Mutations in a minibinder designed against maspardin

The target is maspardin from Mesangiospermae.

Target sequence: MKGVGGGAASPGDYVYFKSVVPLHKISIGSKLWRYYDFGPKVVPPLVCIPGIAGTADVYYKQIMSLCMKGYRVISIDVPQVWNHHEWIHSFEKFLDSMNIHHVHIYGTSLGGFLAQIFAEHRPRRVKSLVLSNTFLETHKFAAAMPWSPVNPRWSP

Starting binder sequence: LNYEDIEILLQTSEKVILRLRPAPGGNPPIIMVIDFAADGLKVIKAKKDGNTATIYAYDEKKKVYYKATLEVKDGKWSLTLEPIKESEVQ

Backbone model:
Amino acid sequence: MKGVGGGAASPGDYVYFKSVVPLHKISIGSKLWRYYDFGPKVVPPLVCIPGIAGTADVYYKQIMSLCMKGYRVISIDVPQVWNHHEWIHSFEKFLDSMNIHHVHIYGTSLGGFLAQIFAEHRPRRVKSLVLSNTFLETHKFAAAMPWSPVNPRWSP
Amino acid sequence: LNYEDIEILLQTSEKVILRLRPAPGGNPPIIMVIDFAADGLKVIKAKKDGNTATIYAYDEKKKVYYKATLEVKDGKWSLTLEPIKESEVQ
């Protein structure tokens, strides 16, 4: 299994990260996706999904470290979605637009919930899940995840 | 998703990495990374018994021992953390 976030902390500075890793933007189905896509393009990518208050930037250390080890790492801003079915549909359209058929997914807290929801509904698209910082309470929140219209966030 | 087994892949003083193996039928495996150091905890040891992994950890600042339990039951997994006495570290 690759893509487990167990390596040493990245020595990279956030300023350096921003100088070498471009932020991409793409409009898909009326949603604006902001994401990083860095590393060699020879394997199914690792897609990283941020937690409740995070953006794609939160994984800058992991992006720098894992890409140096030969992984393709995609880190996303979660688009504005109103429920988990909209999340599943939007994320699938994002992957399809990038011609990505299979993924490894890494997530913490909210990102872990989103990763697990996607894998439950699209298991053949997901080669593995990597869940971190995890007294995962996903079963407590699976049926009732209202999100803010402005920013995604979870409430129990 | 339906999971049937737990395997400890790596244990360090900072984290434990486990694999939850799916039942046959195409579910993806879960790689669980539990980062104890991020919560100020140091891993003492981890062990598996059947569908349960038990991880003992220590908070050096608070001088408190903890037991984390990862369990697969009825095809689902759960993860808990509770304080324990030093004498309960096995």
């Amino acid at each position: 299994m690759k893509g487990v976030g167990g390596g040493a902390a990245s020595p990279g500075d956030y300023v350096y990260f921003k100088s070498v890793v471009p932020l991409h933007k793409i409009s898909i189905g009326s949603k604006l996706w902001r994401y990083y896509d860095f590393g060699p393009k020879v394997v199914p990518p690792l897609v990283c999904i941020p937690g409740i208050a995070g953006t794609a930037d939160v994984y800058y250390k992991q992006i720098m470290s894992l890409c140096m080890k030969g992984y393709r790492v995609i880190s996303i801003d979660v688009p504005q979605v109103w429920n988990h079915h909209e999340w599943i549909h939007s994320f699938e359209k994002f992957l399809d637009s990038m011609n990505i058929h299979h993924v490894h997914i890494y997530g913490t807290s909210l990102g872990g919930f989103l990763a697990q929801i996607f894998a439950e509904h699209r298991p053949r698209r997901v080669k593995s899940l990597v869940l971190s910082n995890t007294f995962l309470e996903t079963h407590k929140f699976a049926a009732a995840m209202p999100w803010s219209p402005v920013n995604p966030r979870w409430s129990p | 998703l339906n999971y049937e087994d737990i395997e400890i892949l790596l244990q360090t003083s900072e984290k434990v990495i486990l694999r939850l193996r799916p039942a046959p039928g195409g579910n993806p495996p879960i790689i669980m990374v539990i980062d104890f150091a991020a919560d100020g905890l140091k891993v003492i040891k981890a062990k598996k018994d059947g569908n349960t992994a038990t991880i003992y950890a220590y908070d050096e600042k608070k001088k408190v021992y903890y037991k984390a339990t990862l369990e697969v039951k009825d095809g689902k997994w759960s993860l808990t953390l509770e304080p324990i006495k030093e004498s309960e570290v096995q």

All structures and binding outcomes described here are predicted by computation, and none has been measured.

Mutating leucine 10 to glutamate and lysine 15 to isoleucine is predicted to strengthen binding greatly. Neither original residue, in the binder's first and second strands respectively, has a steady target contact. In a shifted pose, Glu10 grazes target Ala143 and Ile15 rests against target Lys140. Binder Glu14 gains a salt bridge to Lys140 and binder Ile17 meets Ala143, while binder Leu79 and Leu81 leave target Phe135. Removing a positive charge near Lys140 and adding a negative one may suit this surface, although neither mutation can be credited alone. The variant becomes the working design.

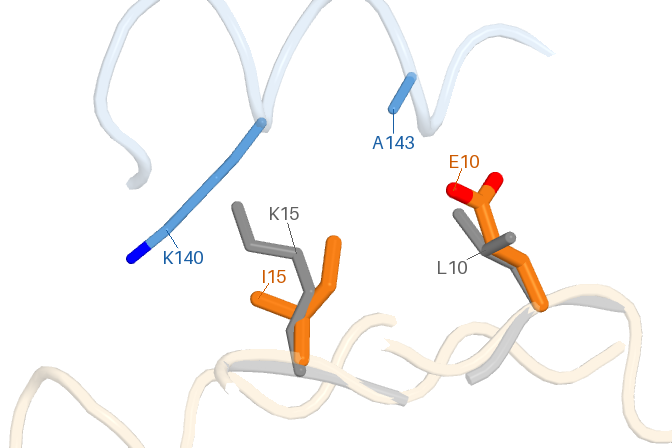
Leucine 10 to glutamate and lysine 15 to isoleucine near target Lys140 and Ala143, with the old binder laid onto the new pose, old side chains gray, new ones orange and target residues blue. The close-ups each come from a single predicted structure, whose polar contacts are dashed; only those that persist from model to model count as bonds in the text.

Once arginine 21 is changed to tyrosine, the binder is expected to hold the target more loosely. Neither side chain at this second-strand position touches the target steadily, so the contacts do not explain the loss. Arg21 stays.

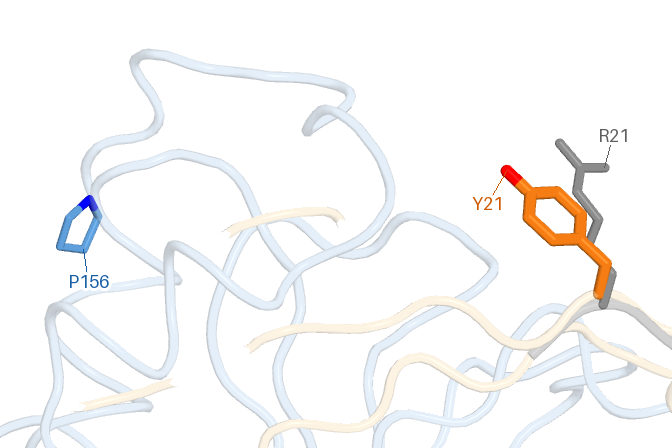
Arginine 21 to tyrosine, with target Pro156.

With methionine 32 to isoleucine, the modelled binder appears to bind more tightly. The position lies in the binder's third strand, which pairs with the target strand running from Ser128 to Ser132. Methionine only brushes target Leu131, whereas isoleucine sits firmly against it, and binder Leu1 picks up target Ala119. Isoleucine branches close to the backbone and favors strands, so it plausibly presents a steadier hydrophobic surface than flexible methionine. Ile32 is carried forward.

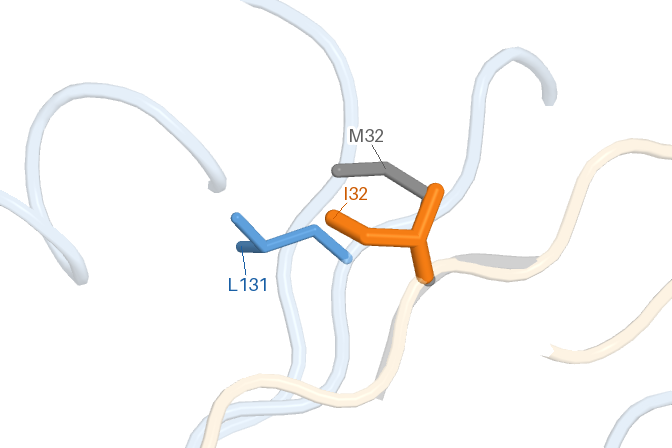
Methionine 32 to isoleucine, with target Leu131.

Set against glutamate 14 to leucine with isoleucine 31 to arginine, the working design has a large advantage in predicted binding. In the binder loop between the first two strands, Leu14 loses the contact and salt bridge that glutamate makes with target Lys140. In the third strand, Ile31 lies against target Val130, Pro146 and Trp154, with backbone hydrogen bonds to Leu129 and Leu131. Arg31, in a different pose, bonds to target Lys127 and Leu129 and lies against Ser128. This suggests that the strand pairing slips, perhaps keeping the charge off a hydrophobic patch, but the two effects cannot be separated. Neither mutation is kept.

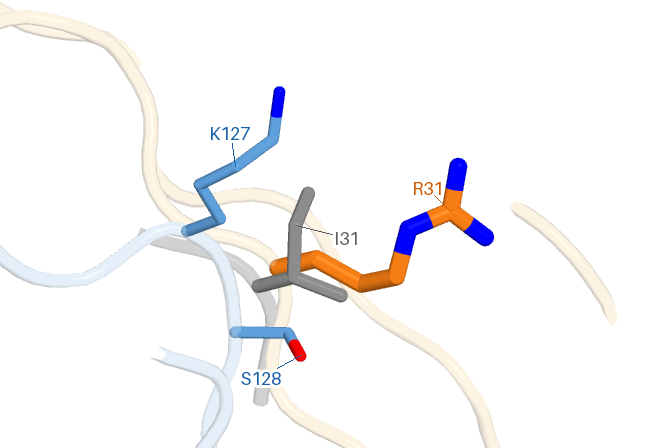
Isoleucine 31 to arginine near target Lys127 and Ser128, with the old binder laid onto the new pose.

The variant combining glutamate 14 to serine and isoleucine 32 to glutamate is predicted to be strongly detrimental. Ser14 has no steady contact in place of the salt bridge to target Lys140, and Glu32 only skims target Leu131, where isoleucine fits closely. Binder Ile15, Ile17 and Ile31 also lose target Lys140, Ala143 and Pro146, respectively. Removing an ion pair and placing a charge beside a leucine could each be costly. The working design is unchanged.

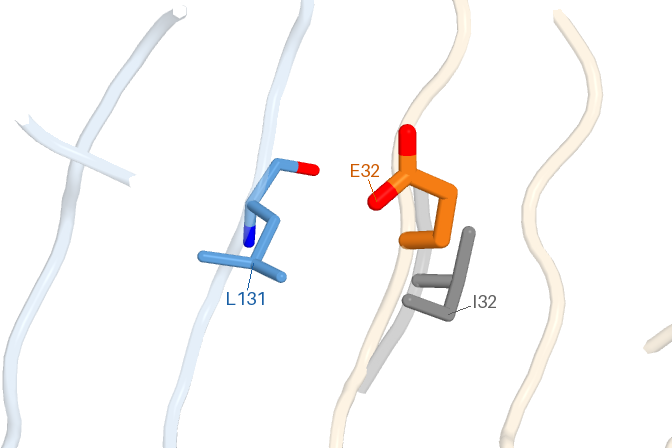
Isoleucine 32 to glutamate, with target Leu131.

Changing glutamate 10 to glycine sharply weakens predicted binding. The binder gives up only a glancing contact with target Ala143, which seems too little to explain the result. Glycine may make the first strand too flexible, or the negative charge may matter without a direct partner. Glu10 is retained.

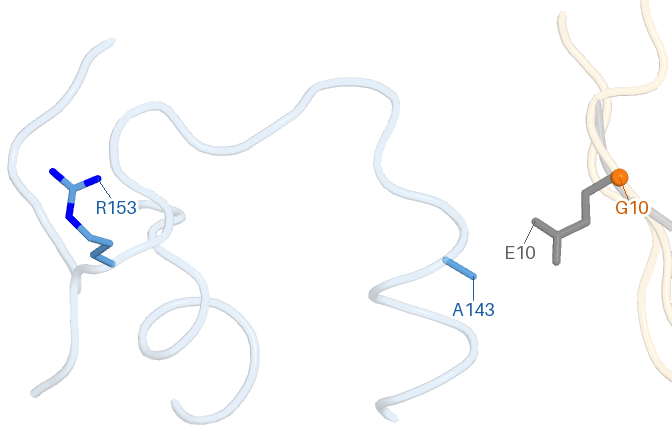
Glutamate 10 to glycine, with target Ala143 and Arg153.

After aspartate 35 is changed to asparagine and alanine 37 to serine, the binder is predicted to bind much more loosely. Asp35, in the third strand, hydrogen bonds to target Asn133, lies against Thr134 and Lys140, and forms a salt bridge with that lysine. Neutral Asn35 keeps only the hydrogen bond. In the adjoining binder loop, Ser37 loses alanine's light touch on Lys140. Binder Ile17, Ile31 and Val33 also part from target Ala143, Pro146 and Ala144, respectively. The missing charge is a plausible cause, though it is not tested alone, and both mutations are dropped.

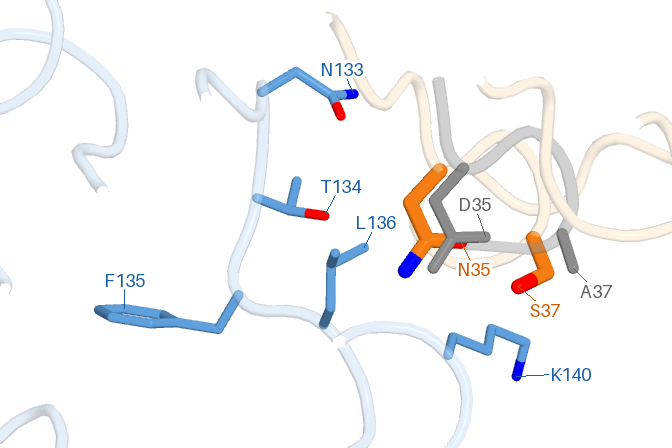
Aspartate 35 to asparagine and alanine 37 to serine, with target Asn133, Thr134, Phe135, Leu136 and Lys140.

With glutamate 10 to phenylalanine and isoleucine 32 to methionine, the modelled binder appears to bind far less tightly. Phe10 loses glutamate's marginal contact with target Ala143, while Met32 still lies against target Leu131. Binder Trp77 gains target Gln116, and binder Val33 loses target Ala144. These small changes explain little, but the outcome agrees with the earlier single mutations, which favor glutamate over glycine at 10 and isoleucine over methionine at 32. The working design stands.

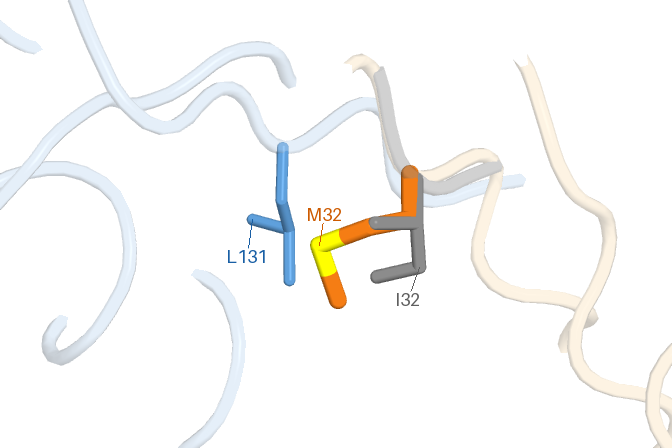
Isoleucine 32 to methionine, with target Leu131.

Between proline 28 to arginine and the working design, predicted binding heavily favors the working design. Pro28, in the loop just before the binder's third strand, nestles against target Pro123 and Val126. The variant cannot be placed on the target with confidence, so the contacts of arginine are unknown. A compact, rigid ring probably suits this nonpolar spot better than a long, charged chain. Pro28 remains.

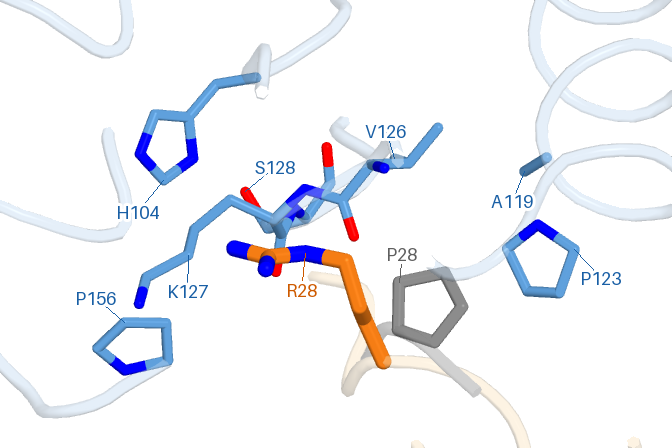
Proline 28 to arginine, with the variant laid onto the earlier design's pose near target His104, Ala119, Pro123, Val126, Lys127, Ser128 and Pro156.

Asparagine 27 to isoleucine is computed to be detrimental to binding. Both side chains at this binder loop position make only faint contact with target Pro123, and binder Leu1 loses target Ala119. The loop may prefer asparagine, which tolerates turn conformations that isoleucine resists, but the contacts leave this open. Asn27 is kept.

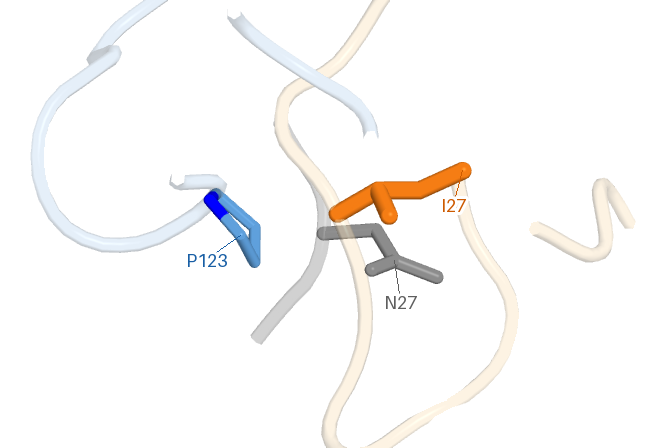
Asparagine 27 to isoleucine, with target Pro123.

Mutating proline 29 to leucine strengthens predicted binding. Pro29, in the binder's third strand, lies against target Ser128 and forms a backbone hydrogen bond with target Leu129. Leucine keeps both, adds a backbone hydrogen bond with target Lys127 and reaches target Pro146. Unlike proline, it has an amide hydrogen to donate, which probably lets the strand pairing extend. The gain comes despite binder Ile30 losing target Leu131 and binder Val33 losing target Ala144. Leu29 joins the working design.

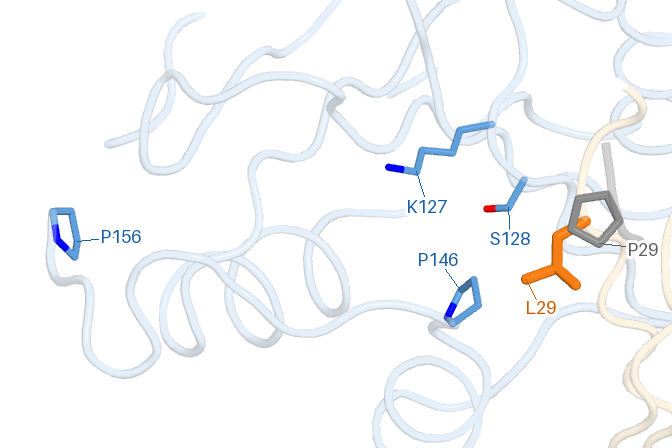
Proline 29 to leucine, with target Lys127, Ser128, Pro146 and Pro156.

Once leucine 9 is changed to valine, the binder is expected to bind about as before. Neither residue at this first-strand position has a steady target contact, and the exchange of similar hydrophobic side chains seems to be tolerated. The working design keeps Leu9.

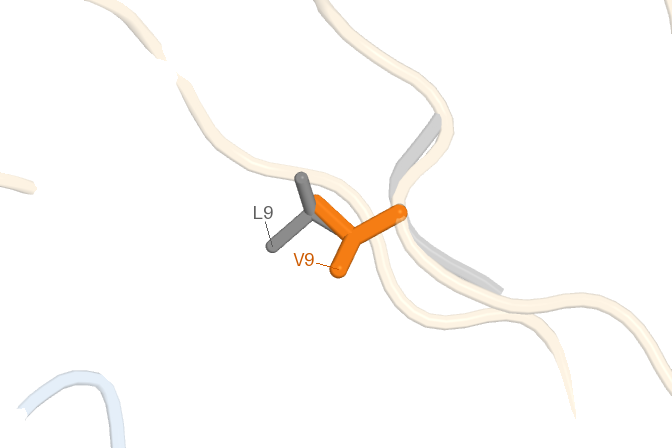
Leucine 9 to valine, with no target residue close enough to be drawn.

With isoleucine 30 to tryptophan, the binder appears in the prediction to bind much less tightly. Ile30, in the third strand, rests on target Leu129, while tryptophan also reaches target Gln116 and Leu131. The pose shifts, however, separating binder Leu1 from target Ala119 and Glu120, and binder Leu29 from target Pro146. The bulky ring seems to make its extra contacts at the expense of the surrounding fit. Ile30 stays.

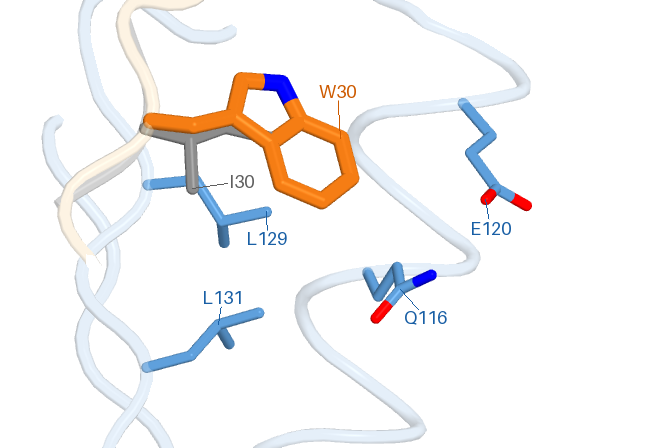
Isoleucine 30 to tryptophan, with target Gln116, Glu120, Leu129 and Leu131.

Valine 33 to isoleucine falls far behind the working design in predicted binding. Val33, in the third strand, makes backbone hydrogen bonds with target Leu131 and Asn133 and lies against Ser132 and Leu136. Isoleucine preserves these and adds target Val130 and Ala144. Elsewhere, binder Ile17 moves from target Ala143 to Ala144, binder Glu14 no longer lies against target Lys140, and binder Ile32 loses Leu131. The site may be snug enough that one extra carbon displaces its neighbors. Val33 is retained.

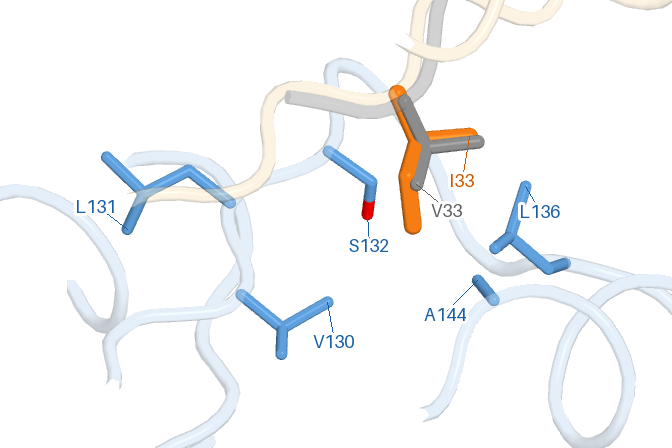
Valine 33 to isoleucine, with target Val130, Leu131, Ser132, Leu136 and Ala144.

Glutamate 14 to leucine, made alone, is predicted to be strongly detrimental. Leucine just grazes target Lys140 and cannot form glutamate's salt bridge. Binder Asp35 also loses its contact and salt bridge with that lysine, and binder Ile17 leaves target Ala143. Glu14 may therefore hold Lys140 where both acids can reach it, an inference consistent with the two earlier variants that remove this charge. The mutation is not adopted.

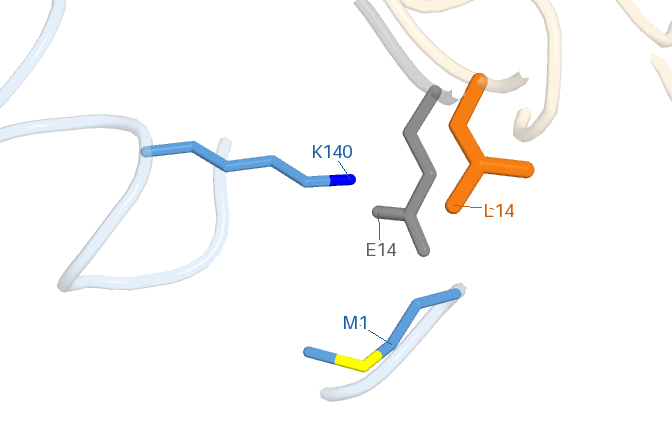
Glutamate 14 to leucine, with target Met1 and Lys140.

Changing alanine 37 to arginine greatly weakens predicted binding. Alanine in this binder loop lightly touches target Lys140, whereas arginine finds no steady partner. Binder Glu14 loses its contact and salt bridge with Lys140, and binder Ile17 loses target Ala143. A large positive side chain may repel the lysine or compete for the nearby acids. Ala37 remains.

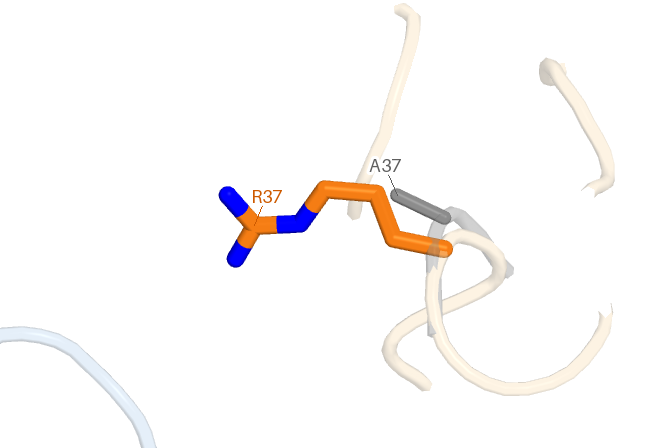
Alanine 37 to arginine, with the old binder laid onto the new pose and no target residue close enough to be drawn.

The best design overall carries leucine 10 to glutamate, lysine 15 to isoleucine, proline 29 to leucine and methionine 32 to isoleucine. It is predicted to bind far more strongly than the starting binder, through a confidently modelled interface.

Final binder sequence: LNYEDIEILEQTSEIVILRLRPAPGGNPLIIIVIDFAADGLKVIKAKKDGNTATIYAYDEKKKVYYKATLEVKDGKWSLTLEPIKESEVQ

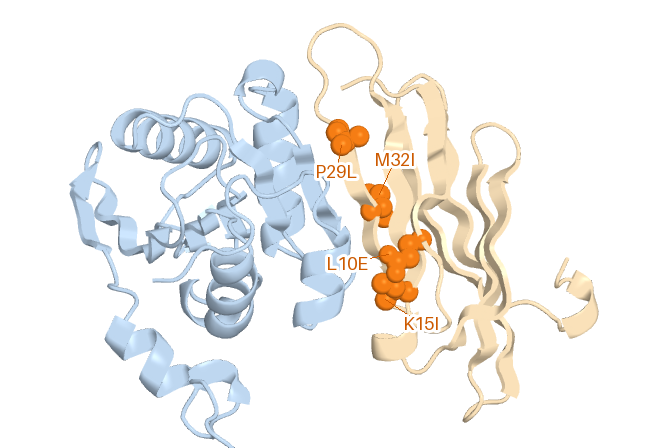
The final complex, with the target pale blue, the binder pale orange and side chains that differ from the start as orange spheres.

The predictions favor a binder strand that pairs along the target from Lys127 to Asn133, through backbone hydrogen bonds at binder positions 29, 31 and 33. Its side chains are best hydrophobic and moderate in size: leucine at 29 toward target Pro146, isoleucines at 30, 31 and 32 against target Leu129, Val130 and Leu131, and valine at 33 against target Leu136. Just before the strand, binder Pro28 suits target Pro123 and Val126. At the other end, the favored arrangement surrounds target Lys140 with binder Glu14, Asp35 and Ile15, while binder Ile17 covers target Ala143. Binder Glu10, Arg21 and Asn27 are worth keeping despite little or no direct contact. The predictions argue against extra bulk at 30 or 33, arginine at 28 or 37, and loss of the charge at 14. On the evidence of paired mutations only, they also disfavor charges at 31 or 32 and a neutral residue at 35.